# Fitting a nanobody to an XRE family regulator

How does a binder cover an exposed tryptophan while also satisfying the charged and polar groups around it? That is the problem posed by this site on an XRE family transcriptional regulator from Lachnospiraceae, where two helices and their connecting loop bring these chemistries close together.

Target sequence: MAMPSHLWVNGLWERINDEIWKQNKTKAGIAERCGFERKLLNGDCNISLTNLAKLCKELNVSADYLLFGK

Starting nanobody: EVQLLESGGGLVQPGGSLRLSCAASGRTSSIYTIGWFRQAPGKGREFVATINWSRGYTYYGDSVKGRFTISRDNSKNTAYLQMNSLRAEDTAVYYCAADTDDDTAVTSLEGYDYWGQGTQVTVSS

A model of the two together, with the target as the first chain:
Amino acid sequence: MAMPSHLWVNGLWERINDEIWKQNKTKAGIAERCGFERKLLNGDCNISLTNLAKLCKELNVSADYLLFGK
Amino acid sequence: EVQLLESGGGLVQPGGSLRLSCAASGRTSSIYTIGWFRQAPGKGREFVATINWSRGYTYYGDSVKGRFTISRDNSKNTAYLQMNSLRAEDTAVYYCAADTDDDTAVTSLEGYDYWGQGTQVTVSS
């Protein structure tokens, strides 16, 4: 991957996917409830602030956790 | 194509323990989740426990939480179900199942694409 680490949030999509699994949820269901396309959850691009906020509320986790693992 | 082979079933007295094994073969790199389900006579298949293959997270059915432990050994492509404090109600055929799709709720039968043949567990005195 040629993208520098400061342009990519390391671990973001892994933590999102971990929470989806742990909460017995589906990506299709999350996309429907949050009002964004299912393909966003493929995790191959950056996420908007609005969509990050929706995921924090949907998964009941903090942005600190998703962004930084805290 | 994933093949699953259960072993370790048998006859045990109430309060006893058994350890089930689920050996996976074939395209094991495609496995996202391994789960255990059980079917008592005349009943549908009930979710027992599941494990995220790469991350090791686990999820348990309410009836077995605290008594059963699911684990995996990735070097042997094998999942285990340690069953302690067994009760007559645990009598069933136990099936392991593999999910190769990352868009499935982990307790849903419909999300598991590959199934073993089952192993009988009988708890009786």
């Amino acid at each position: 991957m040629a993208m520098p680490s400061h342009l990519w949030v390391n671990g973001l999509w892994e933590r999102i996917n971990d929470e989806i699994w742990k909460q017995n949820k589906t990506k299709a269901g999350i996309a429907e409830r949050c009002g964004f396309e299912r393909k966003l959850l493929n995790g191959d691009c950056n996420i908007s602030l609005t969509n990050l906020a929706k995921l924090c509320k949907e998964l009941n986790v903090s942005a600190d956790y998703l962004l930084f693992g805290k | 194509e994933v093949q699953l082979l259960e072993s370790g079933g048998g006859l045990v007295q109430p309060g006893g323990s058994l350890r089930l094994s689920c050996a996976a073969s074939g395209r094991t790199s495609s496995i996202y989740t391994i789960g255990w389900f059980r079917q008592a006579p005349g009943k549908g298949r009930e979710f027992v426990a599941t494990i995220n293959w790469s991350r090791g997270y686990t999820y348990y059915g309410d009836s077995v939480k605290g008594r059963f432990t699911i684990s995996r050994d990735n070097s042997k492509n094998t999942a285990y179900l340690q069953m302690n404090s067994l009760r007559a109600e645990d009598t069933a055929v136990y099936y392991c199942a593999a999910d190769t799709d990352d868009d499935t709720a982990v307790t849903s039968l419909e999300g598991y694409d590959y199934w073993g043949q089952g192993t009988q567990v009988t708890v009786s005195s």

Numbering runs sequentially along each chain rather than following an antibody scheme. All structures and binding outcomes here are computed by a model, not measured.

At the start, binder Thr33 in CDR1, Thr50, Asn52, Tyr57 and Tyr59 in CDR2, and Val106 in CDR3 surround target Trp21. Binder Arg55, Asp102 and Asp103 form salt bridges with target Asp18, Lys27 and Arg38, respectively, while binder residues 105 to 107 meet target Asn24. Each candidate is made from and compared with the working design, the best so far.

## D103E

Does D103E leave the binder's predicted affinity intact?

Result: No, predicted affinity drops, and Asp103 stays. This binder residue pairs with target Arg38, rests against Lys27 and hydrogen-bonds to the backbone of Lys27 and Ala28. With glutamate, the model finds no reliable pose. The charge is unchanged, so the extra methylene probably misplaces the carboxylate.

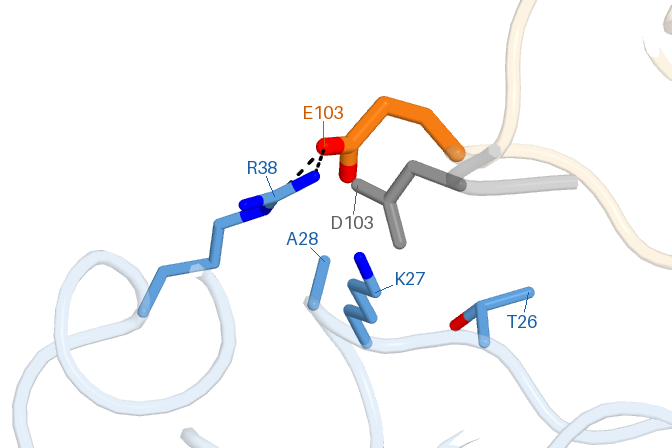
D103E beside target Thr26, Lys27, Ala28 and Arg38, with the old side chain gray, the new one orange and target residues blue. Dashes in these pictures mark polar contacts in a single prediction; the description keeps to bonds found in a majority of the models.

## Y57F and D102S

Could Y57F with D102S give a tighter predicted hold on the target?

Result: Yes, the modelled hold is tighter, and both changes are kept. Binder Phe57 loses tyrosine's hydrogen bond to target Asp18 but still lies against Asp18, Trp21 and Lys22. Binder Ser102 replaces a salt bridge to target Lys27 with a hydrogen bond. These contacts do not readily explain the gain, and neither change is isolated here.

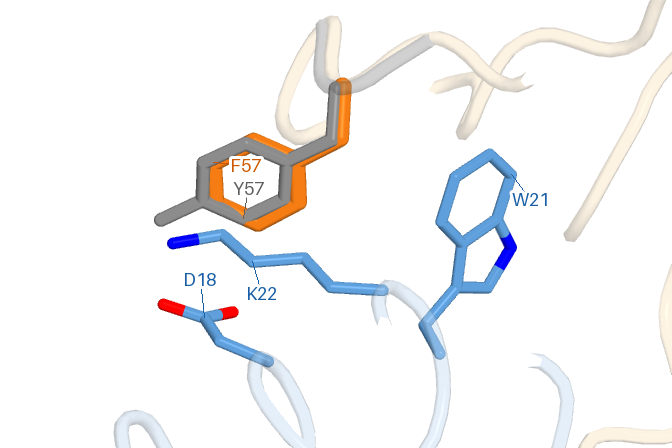
Y57F beside target Asp18, Trp21 and Lys22.

## T50M and F57Y

How does predicted affinity respond to T50M with F57Y?

Result: Predicted affinity falls sharply, and the pair is dropped. Binder Thr50 and Phe57 both touch target Trp21, but this candidate cannot be placed with confidence. Since the starting design accommodates Tyr57, suspicion falls on methionine, whose length may crowd the indole ring.

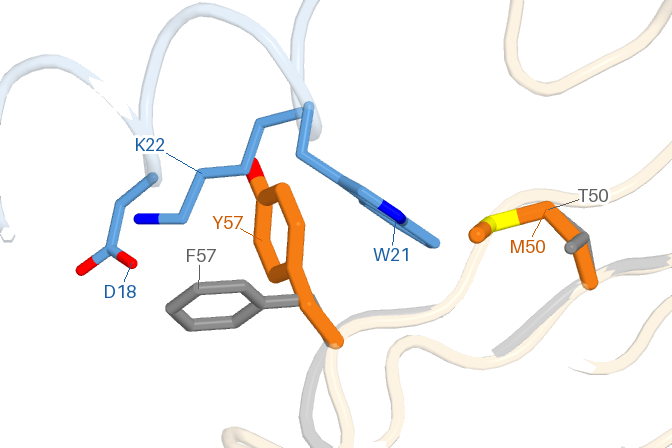
T50M and F57Y overlaid on the earlier pose, with target Asp18, Trp21 and Lys22.

## T33S and Y59W

Is T33S with Y59W harmful or helpful?

Result: Neither, apparently, as predicted binding is similar and the working design stands. Binder Ser33 keeps threonine's hydrogen bond to target Trp21. Binder Trp59 still covers target Trp21 and Asn24 and now reaches Lys22. At target Lys27, binder Asp103 gains packing while Ser102 loses its hydrogen bond, so gains and losses may cancel.

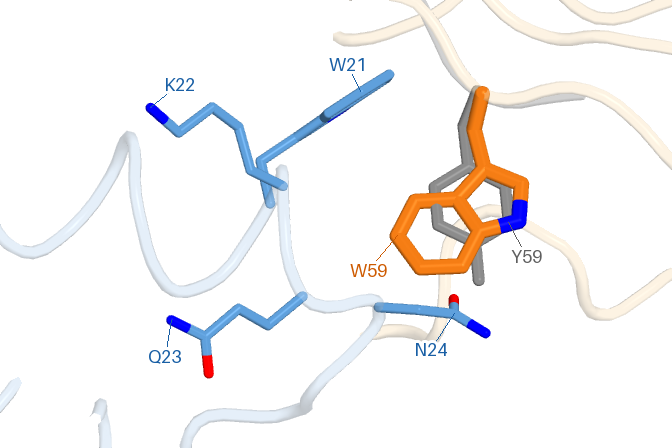
Y59W beside target Trp21, Lys22, Gln23 and Asn24.

## F57S and S102Y

Does predicted affinity survive F57S with S102Y?

Result: No, it drops steeply in the model, leaving no convincing complex, and neither change is kept. Serine at binder position 57 removes the ring lying against target Asp18, Trp21 and Lys22. Tyrosine at 102 puts bulk where a small serine hydrogen-bonds to target Lys27. Either could be responsible.

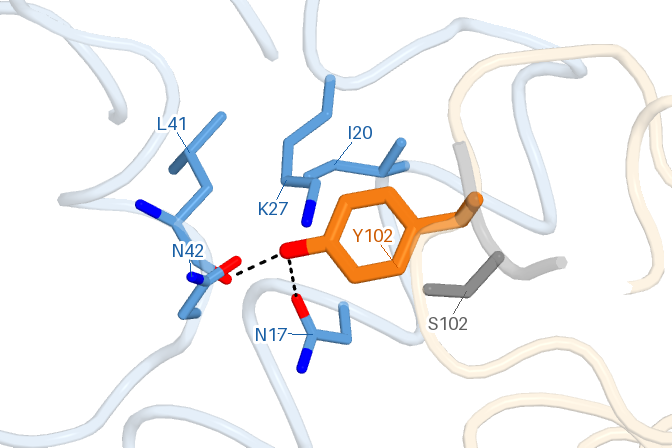
S102Y with target Asn17, Ile20, Lys27, Leu41 and Asn42.

## F57W

Could F57W tighten the modelled hold?

Result: No, the predicted hold is far looser, and Phe57 stays. The binder's phenyl ring fits against target Asp18, Trp21 and Lys22, whereas tryptophan yields no dependable pose. This spot seems to accept the single ring of phenylalanine or tyrosine but not a wider, fused one.

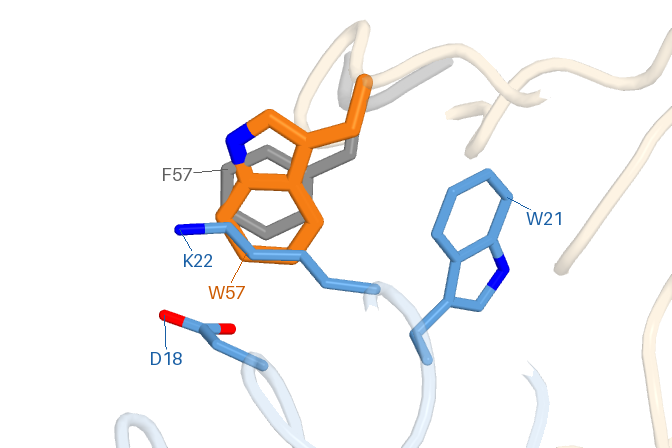
F57W beside target Asp18, Trp21 and Lys22.

## N52Y and R55D

What happens to predicted affinity with N52Y and R55D?

Result: Predicted affinity plunges, no clear pose emerges, and both changes are discarded. Binder Asn52 sits against target Trp21, where tyrosine may be too large. Binder Arg55 pairs with target Asp18, which an aspartate would be expected to repel. The two effects cannot be separated.

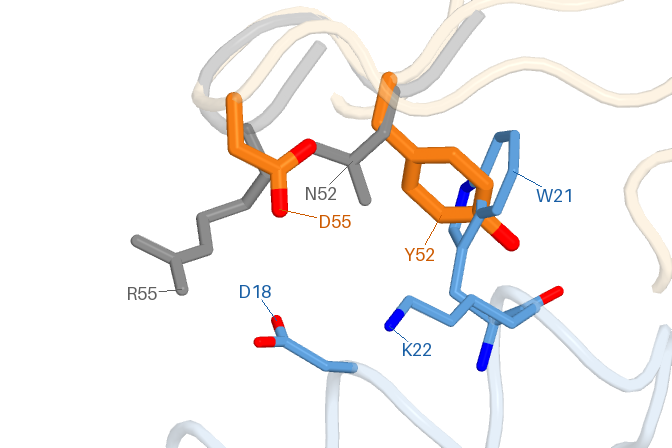
N52Y and R55D overlaid on the earlier pose, with target Asp18, Trp21 and Lys22.

## R55K and T107K

Does R55K with T107K help or harm?

Result: It apparently does great harm to predicted binding, leaving the pose uncertain, and is set aside. Lysine keeps the charge of binder Arg55 but lacks the flat guanidinium group that pairs with target Asp18. At binder position 107, it replaces a compact threonine that nestles against and hydrogen-bonds to target Asn24. Either loss could matter.

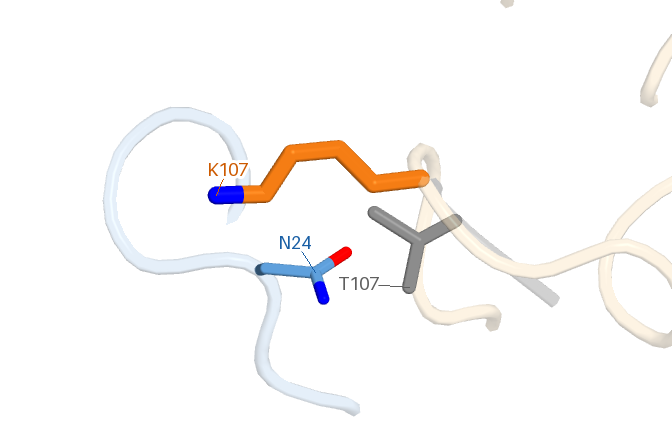
T107K beside target Asn24.

## D103L

Does D103L preserve predicted affinity?

Result: No, computed affinity drops a long way, with no trustworthy pose, so Asp103 remains. Leucine branches much as the binder's aspartate does, but it cannot form the salt bridge to target Arg38. Together with the glutamate result, this suggests that both charge and reach matter.

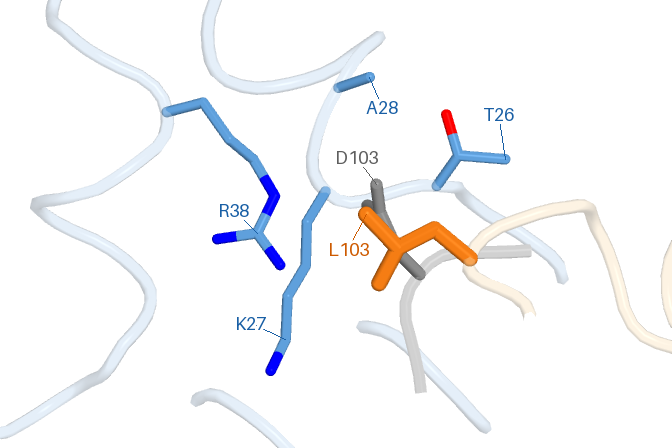
D103L overlaid on the earlier pose, with target Thr26, Lys27, Ala28 and Arg38.

## T104A and V106I

Could T104A with V106I strengthen the predicted hold?

Result: Yes, the computed hold tightens, and both changes join the working design. Binder position 104 only grazes target Lys25 and Thr26, before and after. Binder Ile106 keeps valine's packing against target Trp21 and Asn24 and its backbone hydrogen bond to Asn24, while binder Ala105 loses its packing with Asn24. Isoleucine's extra carbon may fill space better, though this pair cannot establish that.

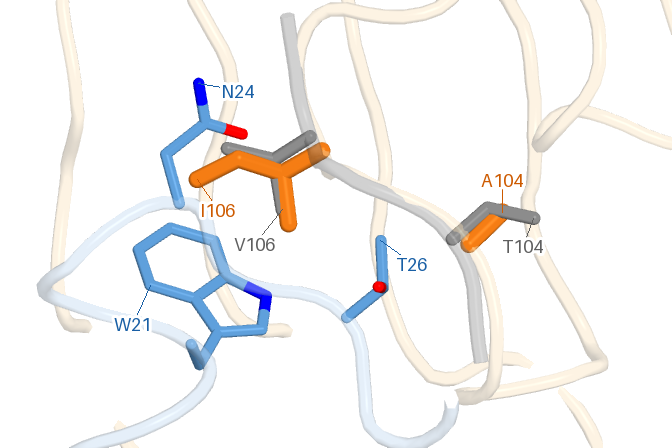
T104A and V106I with target Trp21, Asn24 and Thr26.

## D103Y and T107E

How does predicted affinity change with D103Y and T107E?

Result: Predicted affinity falls heavily, the binder finds no settled position, and neither change is kept. Tyrosine removes the binder's acidic partner for target Arg38, while glutamate replaces the threonine bonded to target Asn24. Earlier results at 103 make tyrosine a plausible cause, without clearing glutamate.

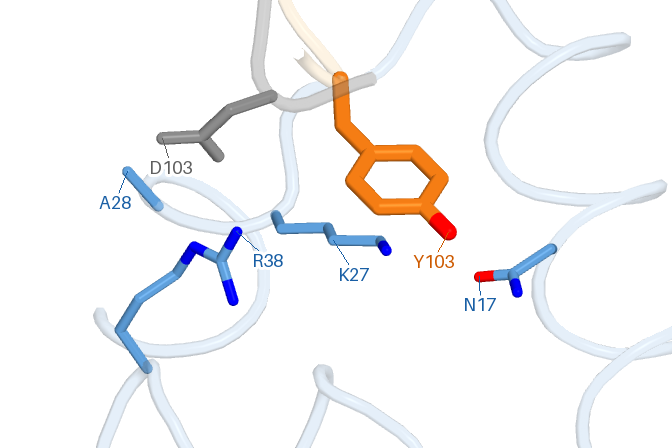
D103Y overlaid on the earlier pose, with target Asn17, Lys27, Ala28 and Arg38.

## A105R and I106V

Is A105R with I106V helpful or harmful?

Result: Neither, it seems, since predicted binding is about level and the working design stands. Where alanine only brushes the target loop, binder Arg105 lies against target Asn24 and hydrogen-bonds to its backbone. Binder Val106 keeps isoleucine's partners, and Asp103 gains packing against target Lys27. The changes may both be neutral, or they may offset each other.

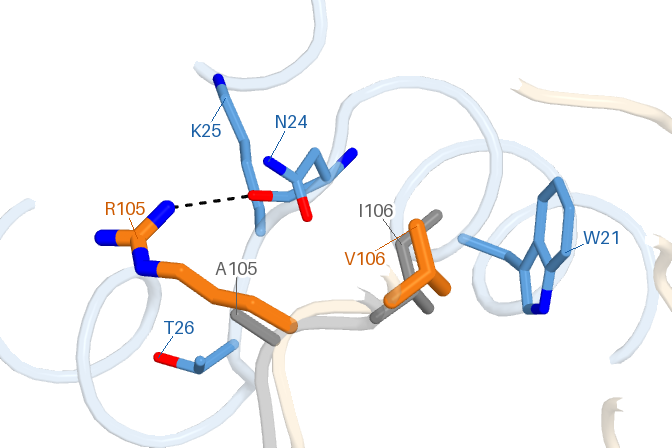
A105R and I106V with target Trp21, Asn24, Lys25 and Thr26.

## A105R

Does A105R alone leave predicted affinity where it is?

Result: No, predicted affinity actually increases, and Arg105 is adopted. Its long side chain turns a glancing contact into packing against target Asn24, this time without the hydrogen bond. Binder Asp103 also settles against target Thr26 and Lys27. This candidate differs from the previous one only at 106, suggesting that isoleucine outperforms valine when Arg105 is present.

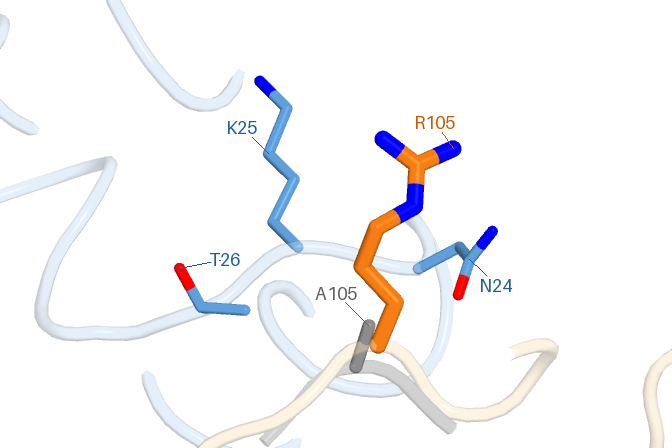
A105R beside target Asn24, Lys25 and Thr26.

## R105S and I106V

Could R105S with I106V give a tighter modelled hold?

Result: No, the predicted hold loosens, so Arg105 and Ile106 stay. Unlike arginine, binder Ser105 scarcely reaches target Asn24, although Val106 retains isoleucine's contacts. Binder Thr107 also loses its backbone hydrogen bond to target Asn24, and Thr33 its packing against target Trp21. Shrinking these side chains may unsettle the surrounding fit.

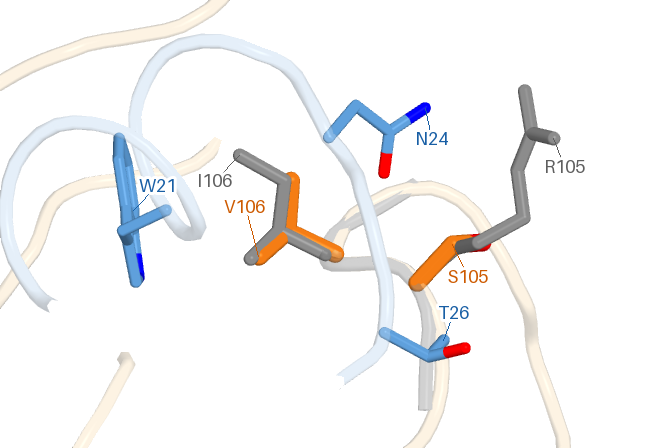
R105S and I106V with target Trp21, Asn24 and Thr26.

## T107D and G111A

What do T107D and G111A do to predicted affinity?

Result: Predicted affinity holds roughly steady, and the pair is not adopted. Binder Asp107 keeps a hydrogen bond to target Asn24 but loses threonine's packing and backbone bond. Binder position 111 makes no lasting target contact either way. A short polar residue may be enough at 107, unless Ala111 compensates indirectly.

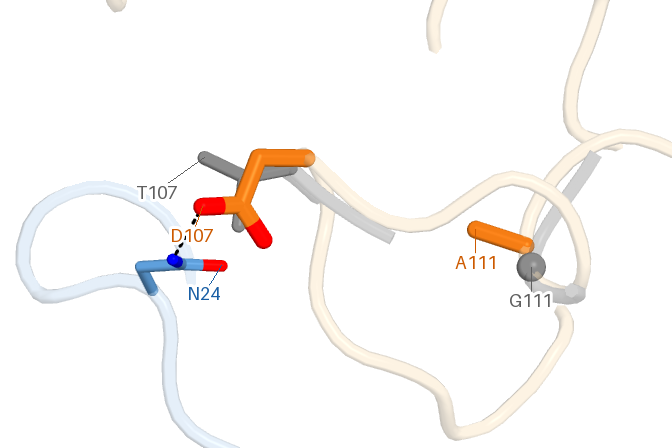
T107D and G111A with target Asn24.

## I51R

Is I51R harmful or helpful?

Result: Very harmful to predicted binding, apparently, with no credible pose, so Ile51 stays. This binder residue hardly meets target Trp21, and its contacts do not explain the loss. Isoleucine here usually faces into a nanobody's fold, where a charge could disturb the neighbouring CDR2 residues.

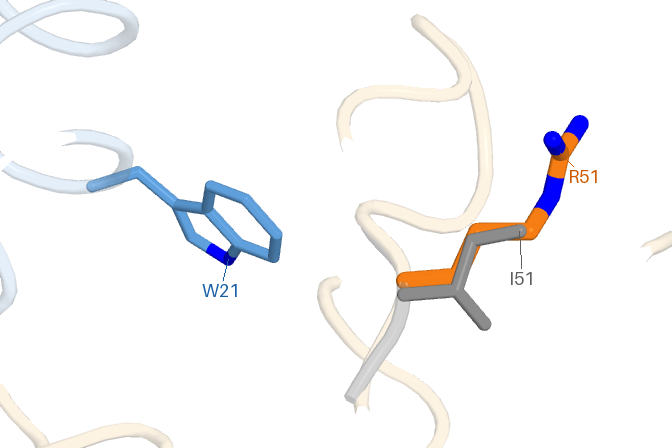
I51R with target Trp21.

## S102D

Does S102D leave predicted affinity intact?

Result: No, predicted affinity drops, and Ser102 is retained. In the working design, this serine has no steady target contact, while aspartate restores a salt bridge to target Lys27. Binder Arg105 also gains packing against target Thr26. However, binder Asp103 loses its packing with Thr26 and its bond to the Lys27 backbone, and binder Tyr32 loses its packing against target Trp21. The bridge may come at the cost of a better overall fit.

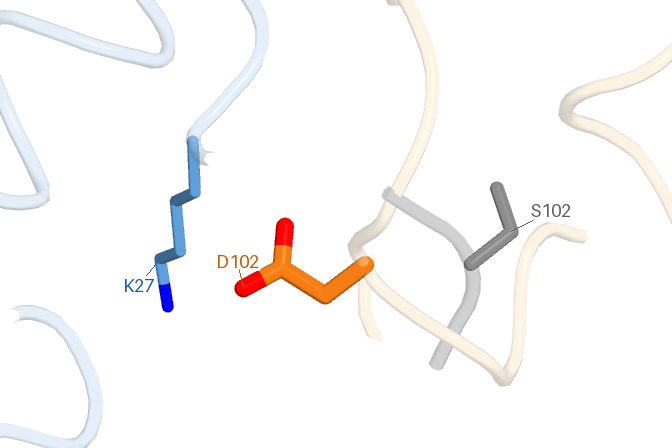
S102D beside target Lys27.

## What this target wants from a binder

The best design carries Y57F, D102S, T104A, A105R and V106I. It is predicted to bind far better than the starting nanobody, with a confidently modelled interface.

Final sequence: EVQLLESGGGLVQPGGSLRLSCAASGRTSSIYTIGWFRQAPGKGREFVATINWSRGFTYYGDSVKGRFTISRDNSKNTAYLQMNSLRAEDTAVYYCAADTDSDARITSLEGYDYWGQGTQVTVSS

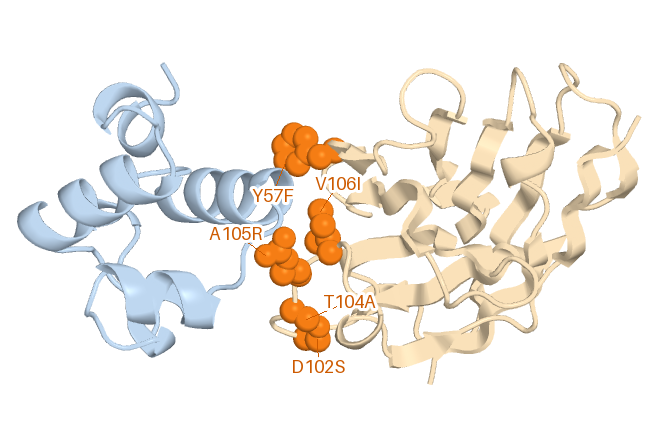
The whole final complex, with the target pale blue, the binder pale orange and side chains that differ from the start as orange spheres.

The predictions favor a snug enclosure for target Trp21, built from binder Tyr32, Thr33, Thr50, Asn52, Phe57, Tyr59 and Ile106. A single aromatic ring suits 57, and isoleucine is preferred at 106 alongside Arg105. Target Asn24 is served by that long arginine, the backbone of Ile106 and a short polar residue at 107.

Among the charged contacts, the predictions favor keeping binder Asp103, which reaches both target Arg38 and the backbone of Lys27 and Ala28. Binder Arg55 is worth preserving opposite target Asp18, although its replacements are tested only in pairs. At binder position 102, serine fares better than aspartate despite giving up a salt bridge.

The predictions argue against a longer or uncharged residue at binder position 103, tryptophan at 57 and arginine at 51, and more tentatively against extra bulk at 50 or 52 and long charged side chains at 107.